Substitutions in a nanobody directed at endoribonuclease YbeY

The site on YbeY from Gloeobacterales posed a mixed chemical problem: its loops placed acidic side chains and exposed backbone beside hydrophobic residues. A binder had to cover nonpolar surface without stranding polar groups. All structures and binding effects reported here were computed and would need experimental confirmation.

Target sequence: MARAYRLGEDLGTGAKCVKFLINLASTPSMAVVPTAVELCIQAAVDDPVGEARWQSWFDQWLLELQSAGAVELTLRLTDDAEIRRLNARFRGVDAPTDVLSFEFEADDTQALIAEEPLYLGDIVVSVPTATRQAREFGHTLEVELAWLAVHGLLHLLGWDHPDEQSWRAMVTQQARLLKGVNVVYDWPSVYPVG

Starting nanobody: QVQLQQSGGGLVQAGGSLRLSCAASGRPLWKFNMGWFRQAPGKEREFVGGIRLLINSTTYADSVRGRFTISRDDAKATVYLQMNSLKPEDTAVYYCATNAPSKGLTSAESYSIWGQGTQVTVSS

Structure prediction before any mutation:
């Protein structure tokens, strides 16, 4: 999996996120509603999961992470050519990759009001690379996409994996979050680190 | 702008307990991380523990795991470091610090705003 990148900027893809706040922003009470995610989905390629399921998954993941407030992020589903260009530009690696994360660095004047969502940043996934990995690993594309997206989410939340112990902690958390949306990922068989 | 005000600290016998406080203003607690660091005379500043307040996730240095606990009180906008089973080697100036939610917890360089420091002295 690709490591997270800290850019402090949106990807600048030209499209602003269409807010999916209709339930959160229009709802008069938050007392029994789980923490909401403002998810902006940018599908440059076909999206086999679909916007409603992506929203449901991210809402559940932030609920299981016990998020103290609403967050906002962008999920971009793209091709190998675009993610290769991003990988070369921001990691210095001229090759496609499965997922990149771009953390948004809010300045000191941002997010002063508790009811405003906290923008986390962008997750960029190559669907063609995920397709090849899903075939190689013996599970569906939707399973692989879920794994990559939750990996990107954890990076936006400050998780990292510089050594084997932290890597095991991160993939264990990824598997737990996937289980919460009824997705089983057998990461020990995919990543046999011991 | 986040501003940090530390309190607590002092002299305590080995085996004793102490609670440090770090009150934050200017931003809701859940919109940043809080880290605790300490610096003994002649030593480099070291990570003690930290909390990702957005997801209530804590991390501790091995030297304090099981003895120190980080907690929060959002109504008071305050994070606490409960220090139990104190040892003379815990003697240091303790600092709280904040960074953005996406930043790492363990490296001092990732923190941008620091409290004033609080002396903790553990006598044998």
């Amino acid at each position: 999996m690709a490591r997270a990148y800290r850019l402090g900027e949106d990807l600048g893809t030209g499209a602003k996120c269409v807010k999916f706040l209709i339930n959160l922003a229009s709802t008069p009470s938050m007392a029994v509603v789980p923490t909401a995610v403002e998810l902006c989905i940018q599908a440059a390629v076909d999206d086999p999961v679909g916007e409603a399921r992506w929203q449901s998954w991210f809402d559940q993941w932030l609920l299981e992470l016990q998020s103290a407030g609403a967050v906002e992020l962008t999920l971009r589903l793209t091709d190998d050519a675009e993610i290769r260009r991003l990988n070369a530009r921001f990691r210095g690696v001229d090759a496609p990759t499965d997922v990149l994360s771009f953390e948004f660095e809010a300045d000191d004047t941002q997010a002063l009001i508790a009811e405003e969502p906290l923008y986390l940043g962008d997750i960029v996934v190559s669907v063609p690379t995920a397709t090849r990995q899903a075939r190689e690993f013996g599970h569906t594309l939707e399973v692989e996409l879920a794994w990559l997206a939750v990996h990107g989410l954890l990076h936006l939340l400050g998780w990292d994996h510089p050594d084997e112990q932290s890597w095991r902690a991160m993939v264990t958390q990824q598997a737990r979050l996937l289980k919460g949306v009824n997705v089983v990922y057998d990461w020990p068989s995919v990543y046999p680190v011991g | 702008q986040v501003q940090l005000q530390q309190s607590g600290g002092g002299l305590v016998q080995a085996g004793g307990s102490l609670r440090l406080s770090c009150a934050a203003s200017g931003r809701p607690l859940w919109k940043f991380n809080m880290g605790w660091f300490r610096q003994a005379p002649g030593k480099e500043r070291e990570f003690v523990g930290g909390i990702r307040l957005l997801i209530n996730s804590t991390t501790y240095a091995d030297s304090v795991r099981g003895r120190f606990t980080i907690s929060r009180d959002d109504a008071k906008a305050t994070v606490y470091l409960q220090m139990n089973s104190l040892k003379p080697e815990d003697t240091a100036v303790y600092y709280c610090a904040t960074n953005a939610p996406s930043k790492g917890l363990t490296s001092a360089e990732s923190y941008s705003i620091w409290g004033q420091g609080t002396q903790v002295t553990v006598s044998s």

Numbering was sequential along each chain rather than by an antibody scheme. Each step modified the best design so far, termed the parent, and was compared with it.

Step 1. I55F/P101T/K103M/G104S altered two binding loops. Binder Ile55 in CDR2 had touched target Leu65. In CDR3, Pro101 had rested on target Leu118, Lys103 had formed a salt bridge with target Glu105, and Gly104 had lacked steady contacts. The prediction flagged a large possible affinity loss. No reliable pose emerged. Removing the salt bridge may have contributed, but no substitution was isolated.

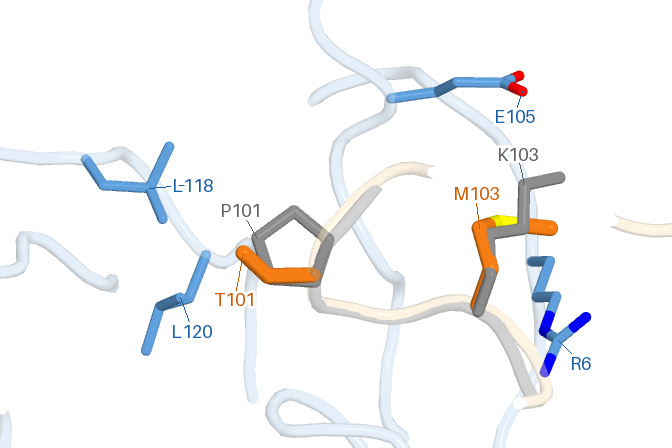
K103M/P101T overlaid on the parent's pose near target Glu105 and Leu118, with old side chains gray, new ones orange and target residues blue. The close-ups each come from a single predicted structure, whose polar contacts are dashed; some don't hold up in repeat predictions, and the text doesn't count them.

Step 2. S102T added a methyl group to a CDR3 serine lying against target Glu103. The computed call was weaker binding. Threonine added contact with target Leu120 and a hydrogen bond to the Phe104 backbone, while binder Arg27 lost its bond to the target Asp107 backbone. The local gains left the decline unexplained, although branching beside the backbone may have strained the loop.

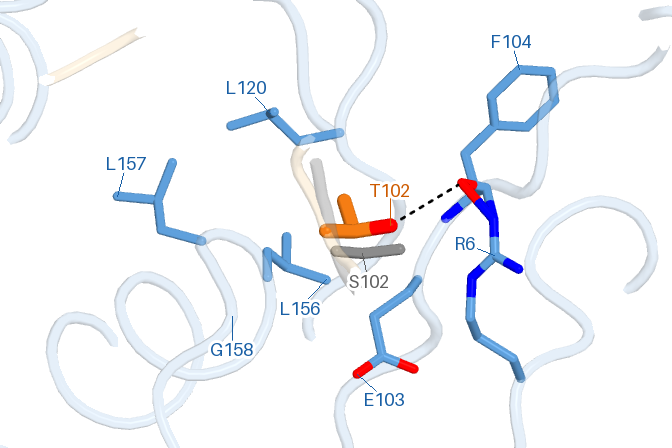
S102T near target Glu103, Phe104 and Leu120.

Step 3. L53S replaced a CDR2 leucine that only grazed target Ala68. On this prediction, binding would be much weaker. The variant could not be placed reliably. So marginal a contact did not explain this; the leucine may have supported the loop's shape.

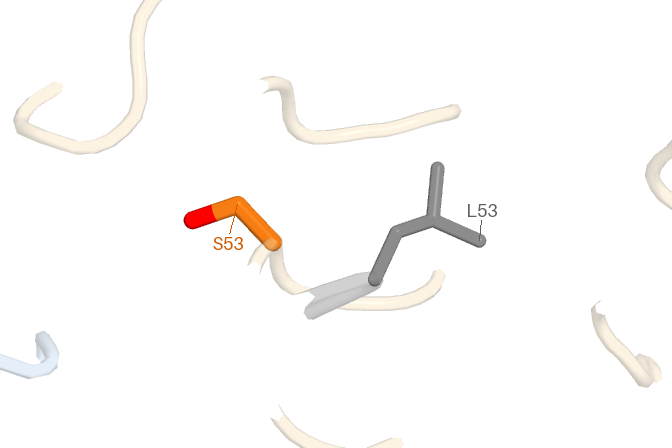
L53S, with no target residue close enough to draw.

Step 4. K31L removed a CDR1 lysine that hydrogen-bonded to the backbone of target Ile113 and Glu116. According to the model, it likely diminished binding greatly. No dependable pose remained, plausibly because leucine had no side-chain donor for those backbone carbonyls.

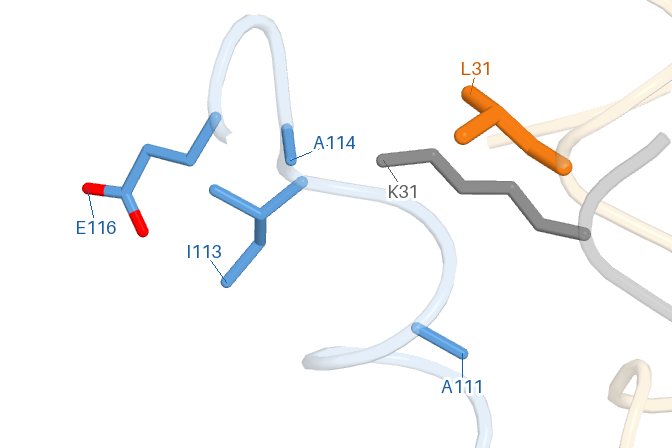
K31L near target Ile113 and Glu116.

Step 5. G26N/I55Y/S102D/K103F spanned all three CDRs. Binder Gly26 had brushed target Leu112, while Ile55, Ser102 and Lys103 had engaged target Leu65, Glu103 and Glu105, respectively. A large possible affinity loss was flagged in the prediction. The complex was not confidently modelled. Adding an acid and removing a base beside two glutamates could have been unfavorable, though individual effects were unresolved.

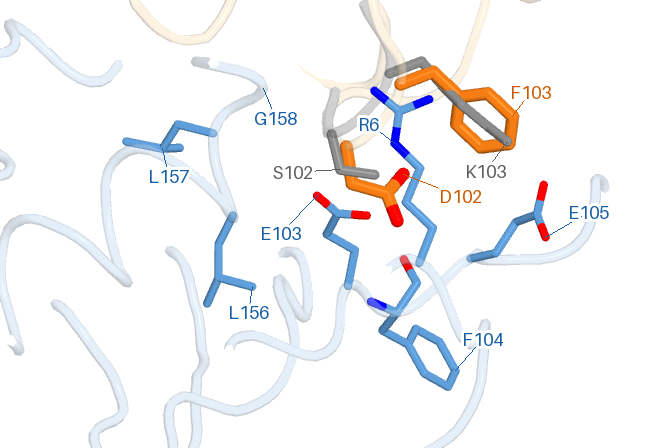
S102D/K103F overlaid on the parent's pose near target Glu103 and Glu105.

Step 6. P101V replaced the CDR3 proline resting on target Leu118. Predicted binding went up, and the variant became the parent. Valine retained Leu118 and reached target Leu157, while binder Ala100 gained contact with target Glu105. A small branched hydrocarbon apparently fitted better between the two leucines.

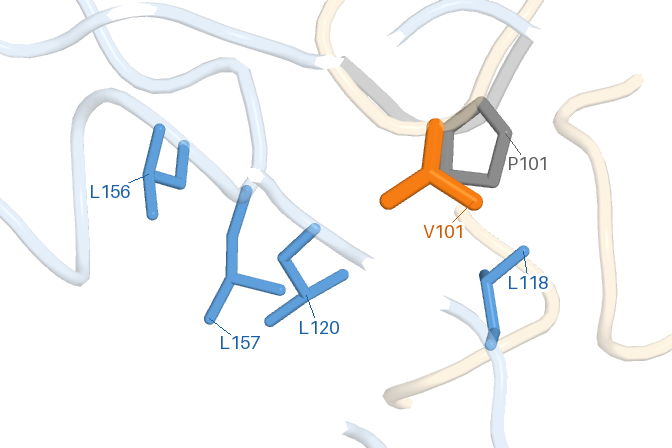
P101V near target Leu118 and Leu157.

Step 7. K31R exchanged the CDR1 lysine, which now touched target Leu112 and Leu118 besides bonding to the Ile113 and Glu116 backbone. On this prediction, binding would be about the same, so the parent was retained. Arginine kept only the Glu116 bond and Leu118 contact, and binder Trp30 and Ala100 lost contact with target Ala114 and Glu105, respectively. A long, positively charged donor seemed sufficient.

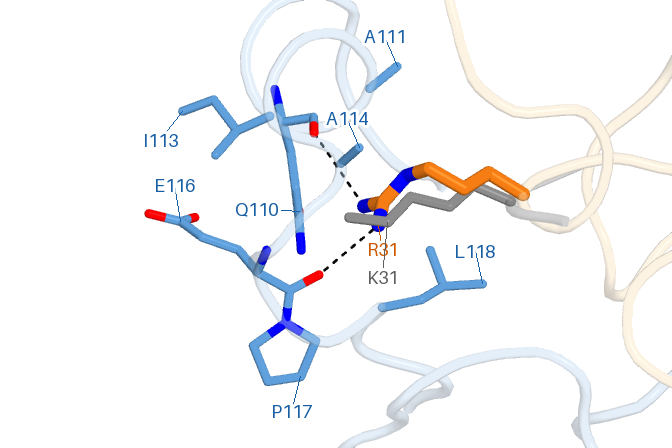
K31R near target Glu116 and Leu118.

Step 8. I55Y, this time alone, replaced the CDR2 isoleucine touching target Leu65. The model indicated that it likely enhanced binding, and it was carried forward. Tyrosine lay against target Leu65 and Leu157 and hydrogen-bonded to Trp159 and the Leu157 backbone. Its ring and hydroxyl appeared to suit a hydrophobic patch with polar edges, a benefit that the other substitutions in step 5 had presumably masked.

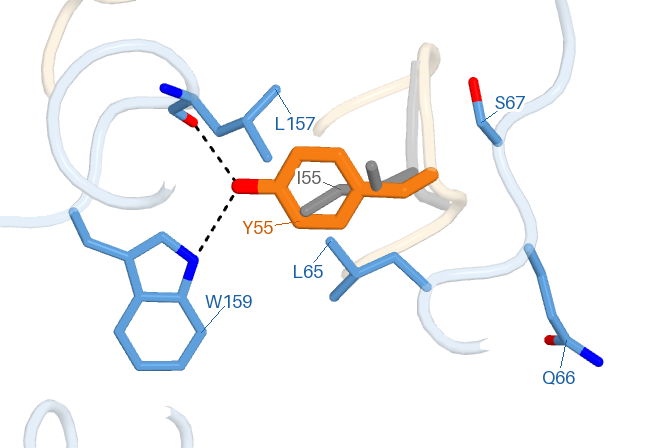
I55Y near target Leu65, Leu157 and Trp159.

Step 9. G26F put an aromatic ring on the CDR1 glycine that skimmed target Leu112. The prediction flagged a possible affinity loss. Phenylalanine met target Ile113, and contacts appeared with target Thr109 and the Leu112 backbone. However, binder Arg27 lost target Asp107 and Leu112, and binder Pro28 lost target Ala114. The rearrangement apparently cost more than it gained.

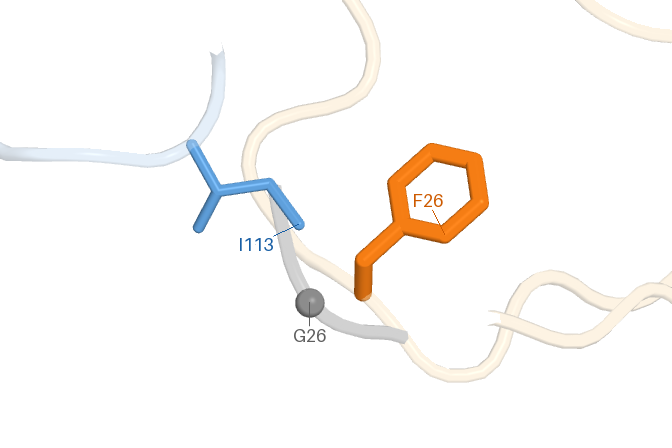
G26F beside target Ile113.

Step 10. S102P replaced the CDR3 serine against target Glu103. The computed call was sharply reduced binding. The nanobody adopted a different pose, with proline on target Phe104 and Tyr119. Proline's constrained backbone may have been incompatible with the earlier loop conformation.

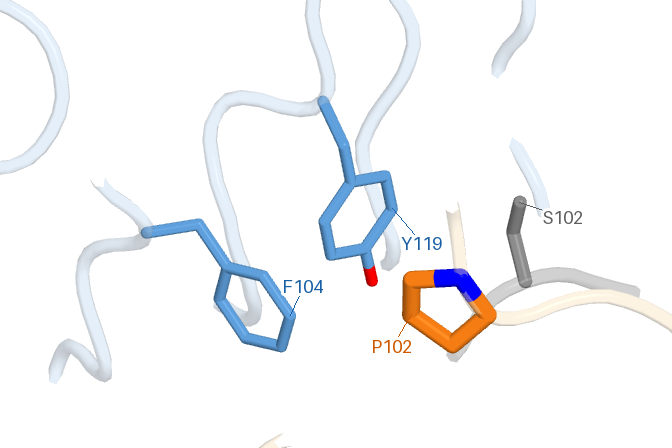
S102P near target Phe104 and Tyr119, with the old binder overlaid on the new pose.

Step 11. P28I/K31F/Y55M/A100R changed four contacting residues. Binder Pro28 had covered target residues 112–114, Lys31 and Tyr55 had supplied hydrogen bonds and leucine contacts, and Ala100 had touched target Glu105. On this prediction, binding would be far weaker. No credible pose was obtained. Losing side-chain donors at both 31 and 55 was a plausible cause, though not an isolated one.

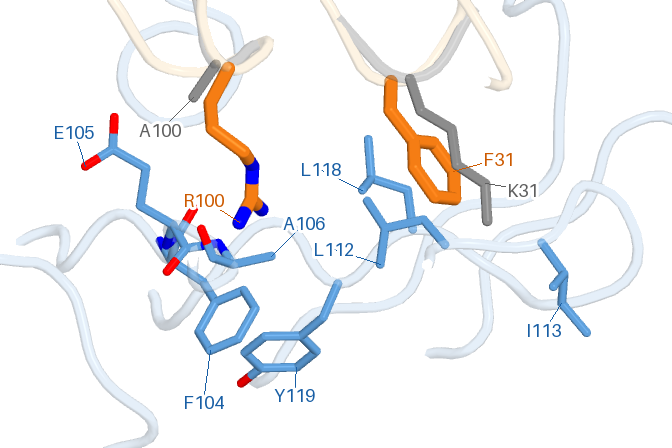
K31F/A100R overlaid on the parent's pose near target Glu105, Leu112 and Leu118.

Step 12. K31R/S57M/A100Q/S102H also spanned all three CDRs. Binder Lys31 had engaged target Leu112, Ile113, Glu116 and Leu118, Ser57 had lacked a steady partner, and Ala100 and Ser102 had touched target Glu105 and Glu103, respectively. By the model's estimate, the set likely enhanced binding, and it became the parent. Arg31 kept all but the Ile113 bond, and Met57 reached target Trp159. Gln100 and His102 both hydrogen-bonded to target Glu105, and to the backbone of Ala106 and Phe104, respectively. Binder Arg27 switched its backbone partner from target Asp107 to Asp108. The denser polar network probably helped, but no single substitution could be credited.

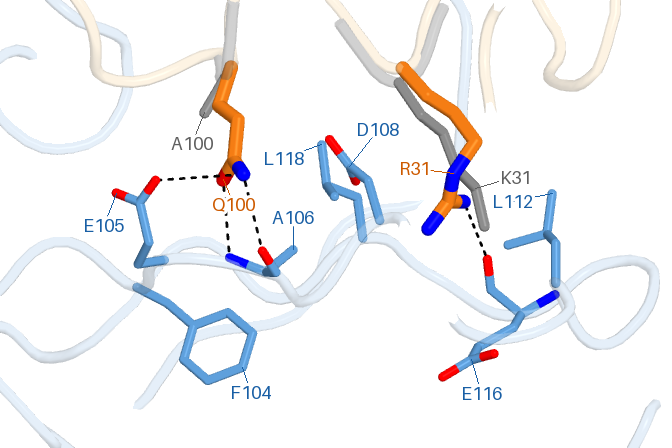
K31R/A100Q near target Glu105, Ala106, Glu116 and Leu118.

Step 13. Y55N shortened the CDR2 tyrosine that engaged target Leu65, Leu157 and Trp159. The prediction flagged a large possible affinity loss. Asparagine only skimmed target residues 65–67, and binder His102 lost its bond to the target Phe104 backbone. Polarity apparently could not replace the ring's reach and hydrophobic surface.

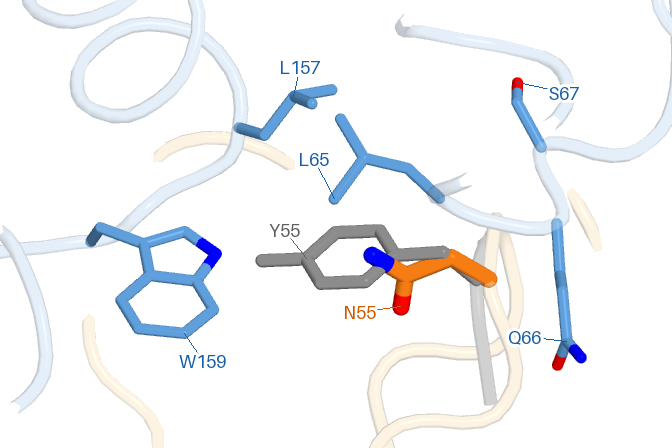
Y55N near target Leu65, Leu157 and Trp159.

Step 14. H102V removed the CDR3 histidine that touched target Glu103 and bonded to Glu105 and the Phe104 backbone. Computed binding went down sharply. Valine touched target Glu103 and Leu156 but formed neither bond, and binder Arg27 lost its bonds to the target Asp108 and Gln110 backbone. Together with step 2, this suggested that the position disfavored beta-branched residues, especially a nonpolar one.

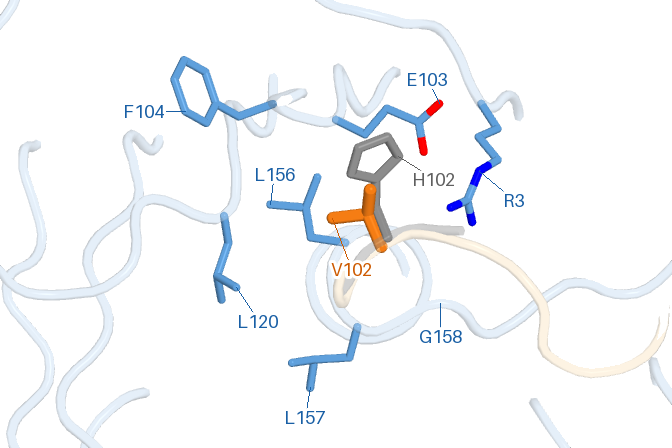
H102V near target Glu103, Phe104 and Leu156.

Step 15. L54I introduced an isomer of the CDR2 leucine that touched target Val71 and formed a backbone-to-backbone hydrogen bond with Ala68. On this prediction, binding would be much weaker. The backbone bond survived, but the Val71 contact vanished, as did binder Met57's contact with target Trp159 and Gln100's bond to target Glu105. Side-chain shape seemed to matter beyond hydrophobicity.

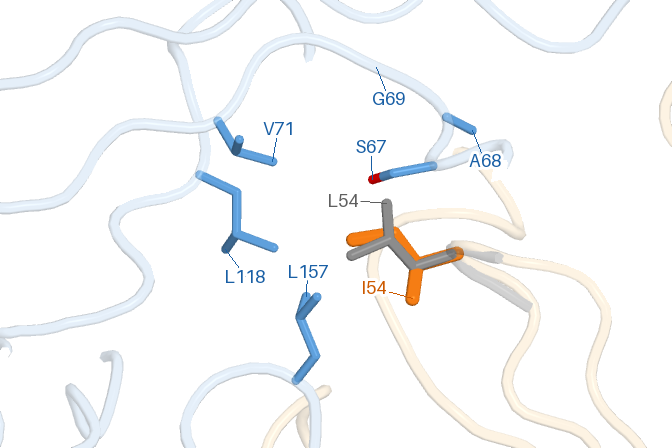
L54I near target Ala68 and Val71.

Step 16. Q100R replaced the CDR3 glutamine that packed against and bonded to target Glu105 and Ala106. The model indicated that it likely diminished binding. Arginine kept only the Ala106 backbone bond, and binder His102 lost its bond to target Phe104. No salt bridge formed, suggesting that the longer side chain was poorly positioned for Glu105.

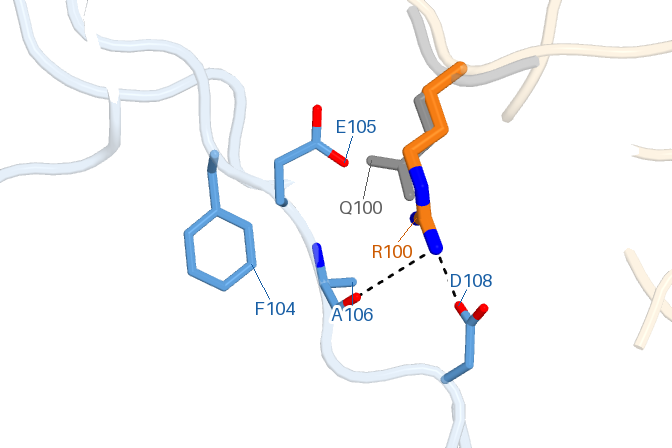
Q100R near target Glu105 and Ala106.

Step 17. P28V/R31Y/V101L/K103N altered CDR1 and CDR3. Binder Pro28 had grazed target Leu112, Arg31 had engaged target Leu112, Glu116 and Leu118, Val101 had touched target Leu118 and Leu157, and Lys103 had paired with target Glu105. A large possible affinity loss was predicted. The pose became uncertain. Removing two positive charges facing acidic loops may have contributed, but the effects were inseparable.

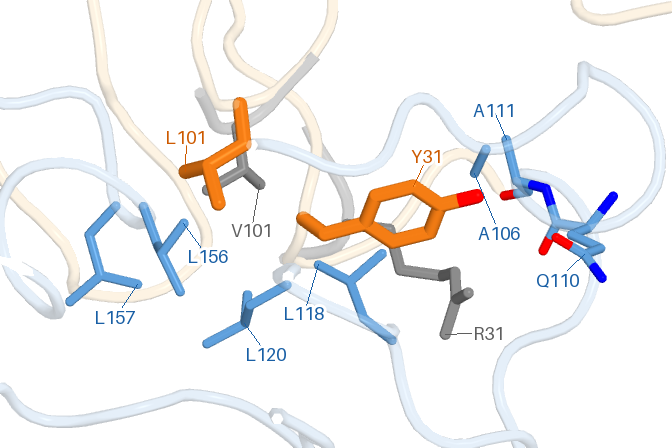
R31Y/V101L near target Gln110, Leu118 and Leu157.

The best design came from step 12 and carried K31R/I55Y/S57M/A100Q/P101V/S102H. It had a confidently modelled interface and far stronger predicted binding than the start.

Final nanobody: QVQLQQSGGGLVQAGGSLRLSCAASGRPLWRFNMGWFRQAPGKEREFVGGIRLLYNMTTYADSVRGRFTISRDDAKATVYLQMNSLKPEDTAVYYCATNQVHKGLTSAESYSIWGQGTQVTVSS

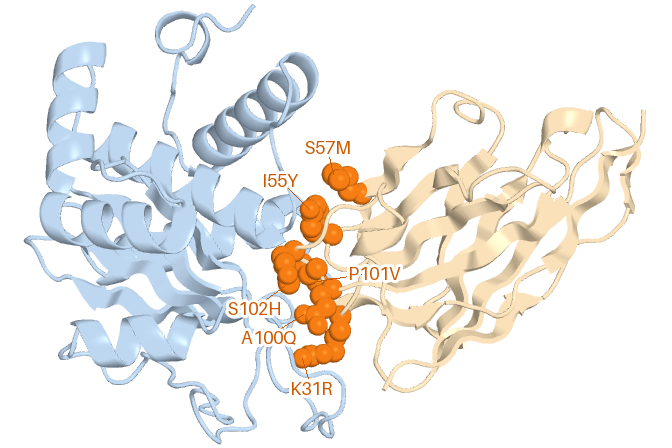
The final complex, with the target pale blue, the binder pale orange and side chains differing from the start as orange spheres.

For this target, the predictions favored closely fitted hydrophobic groups flanked by hydrogen-bond donors. Binder Leu54 suited target Val71, Tyr55 suited target Leu65, Leu157 and Trp159, and Val101 suited target Leu118 and Leu157. Binder Gln100, His102 and Lys103 converged on target Glu105, while lysine or arginine at binder position 31 served the target Glu116 backbone. Binder Arg27, Trp30, Arg52 and Met57 completed the interface but were never varied individually.

The predictions disfavored bulk at binder position 26, leucine at 31, serine at 53, isoleucine at 54, asparagine at 55, arginine at 100, and proline or beta-branching at 102. Every design lacking Lys103 also lost its pose, although always alongside other substitutions.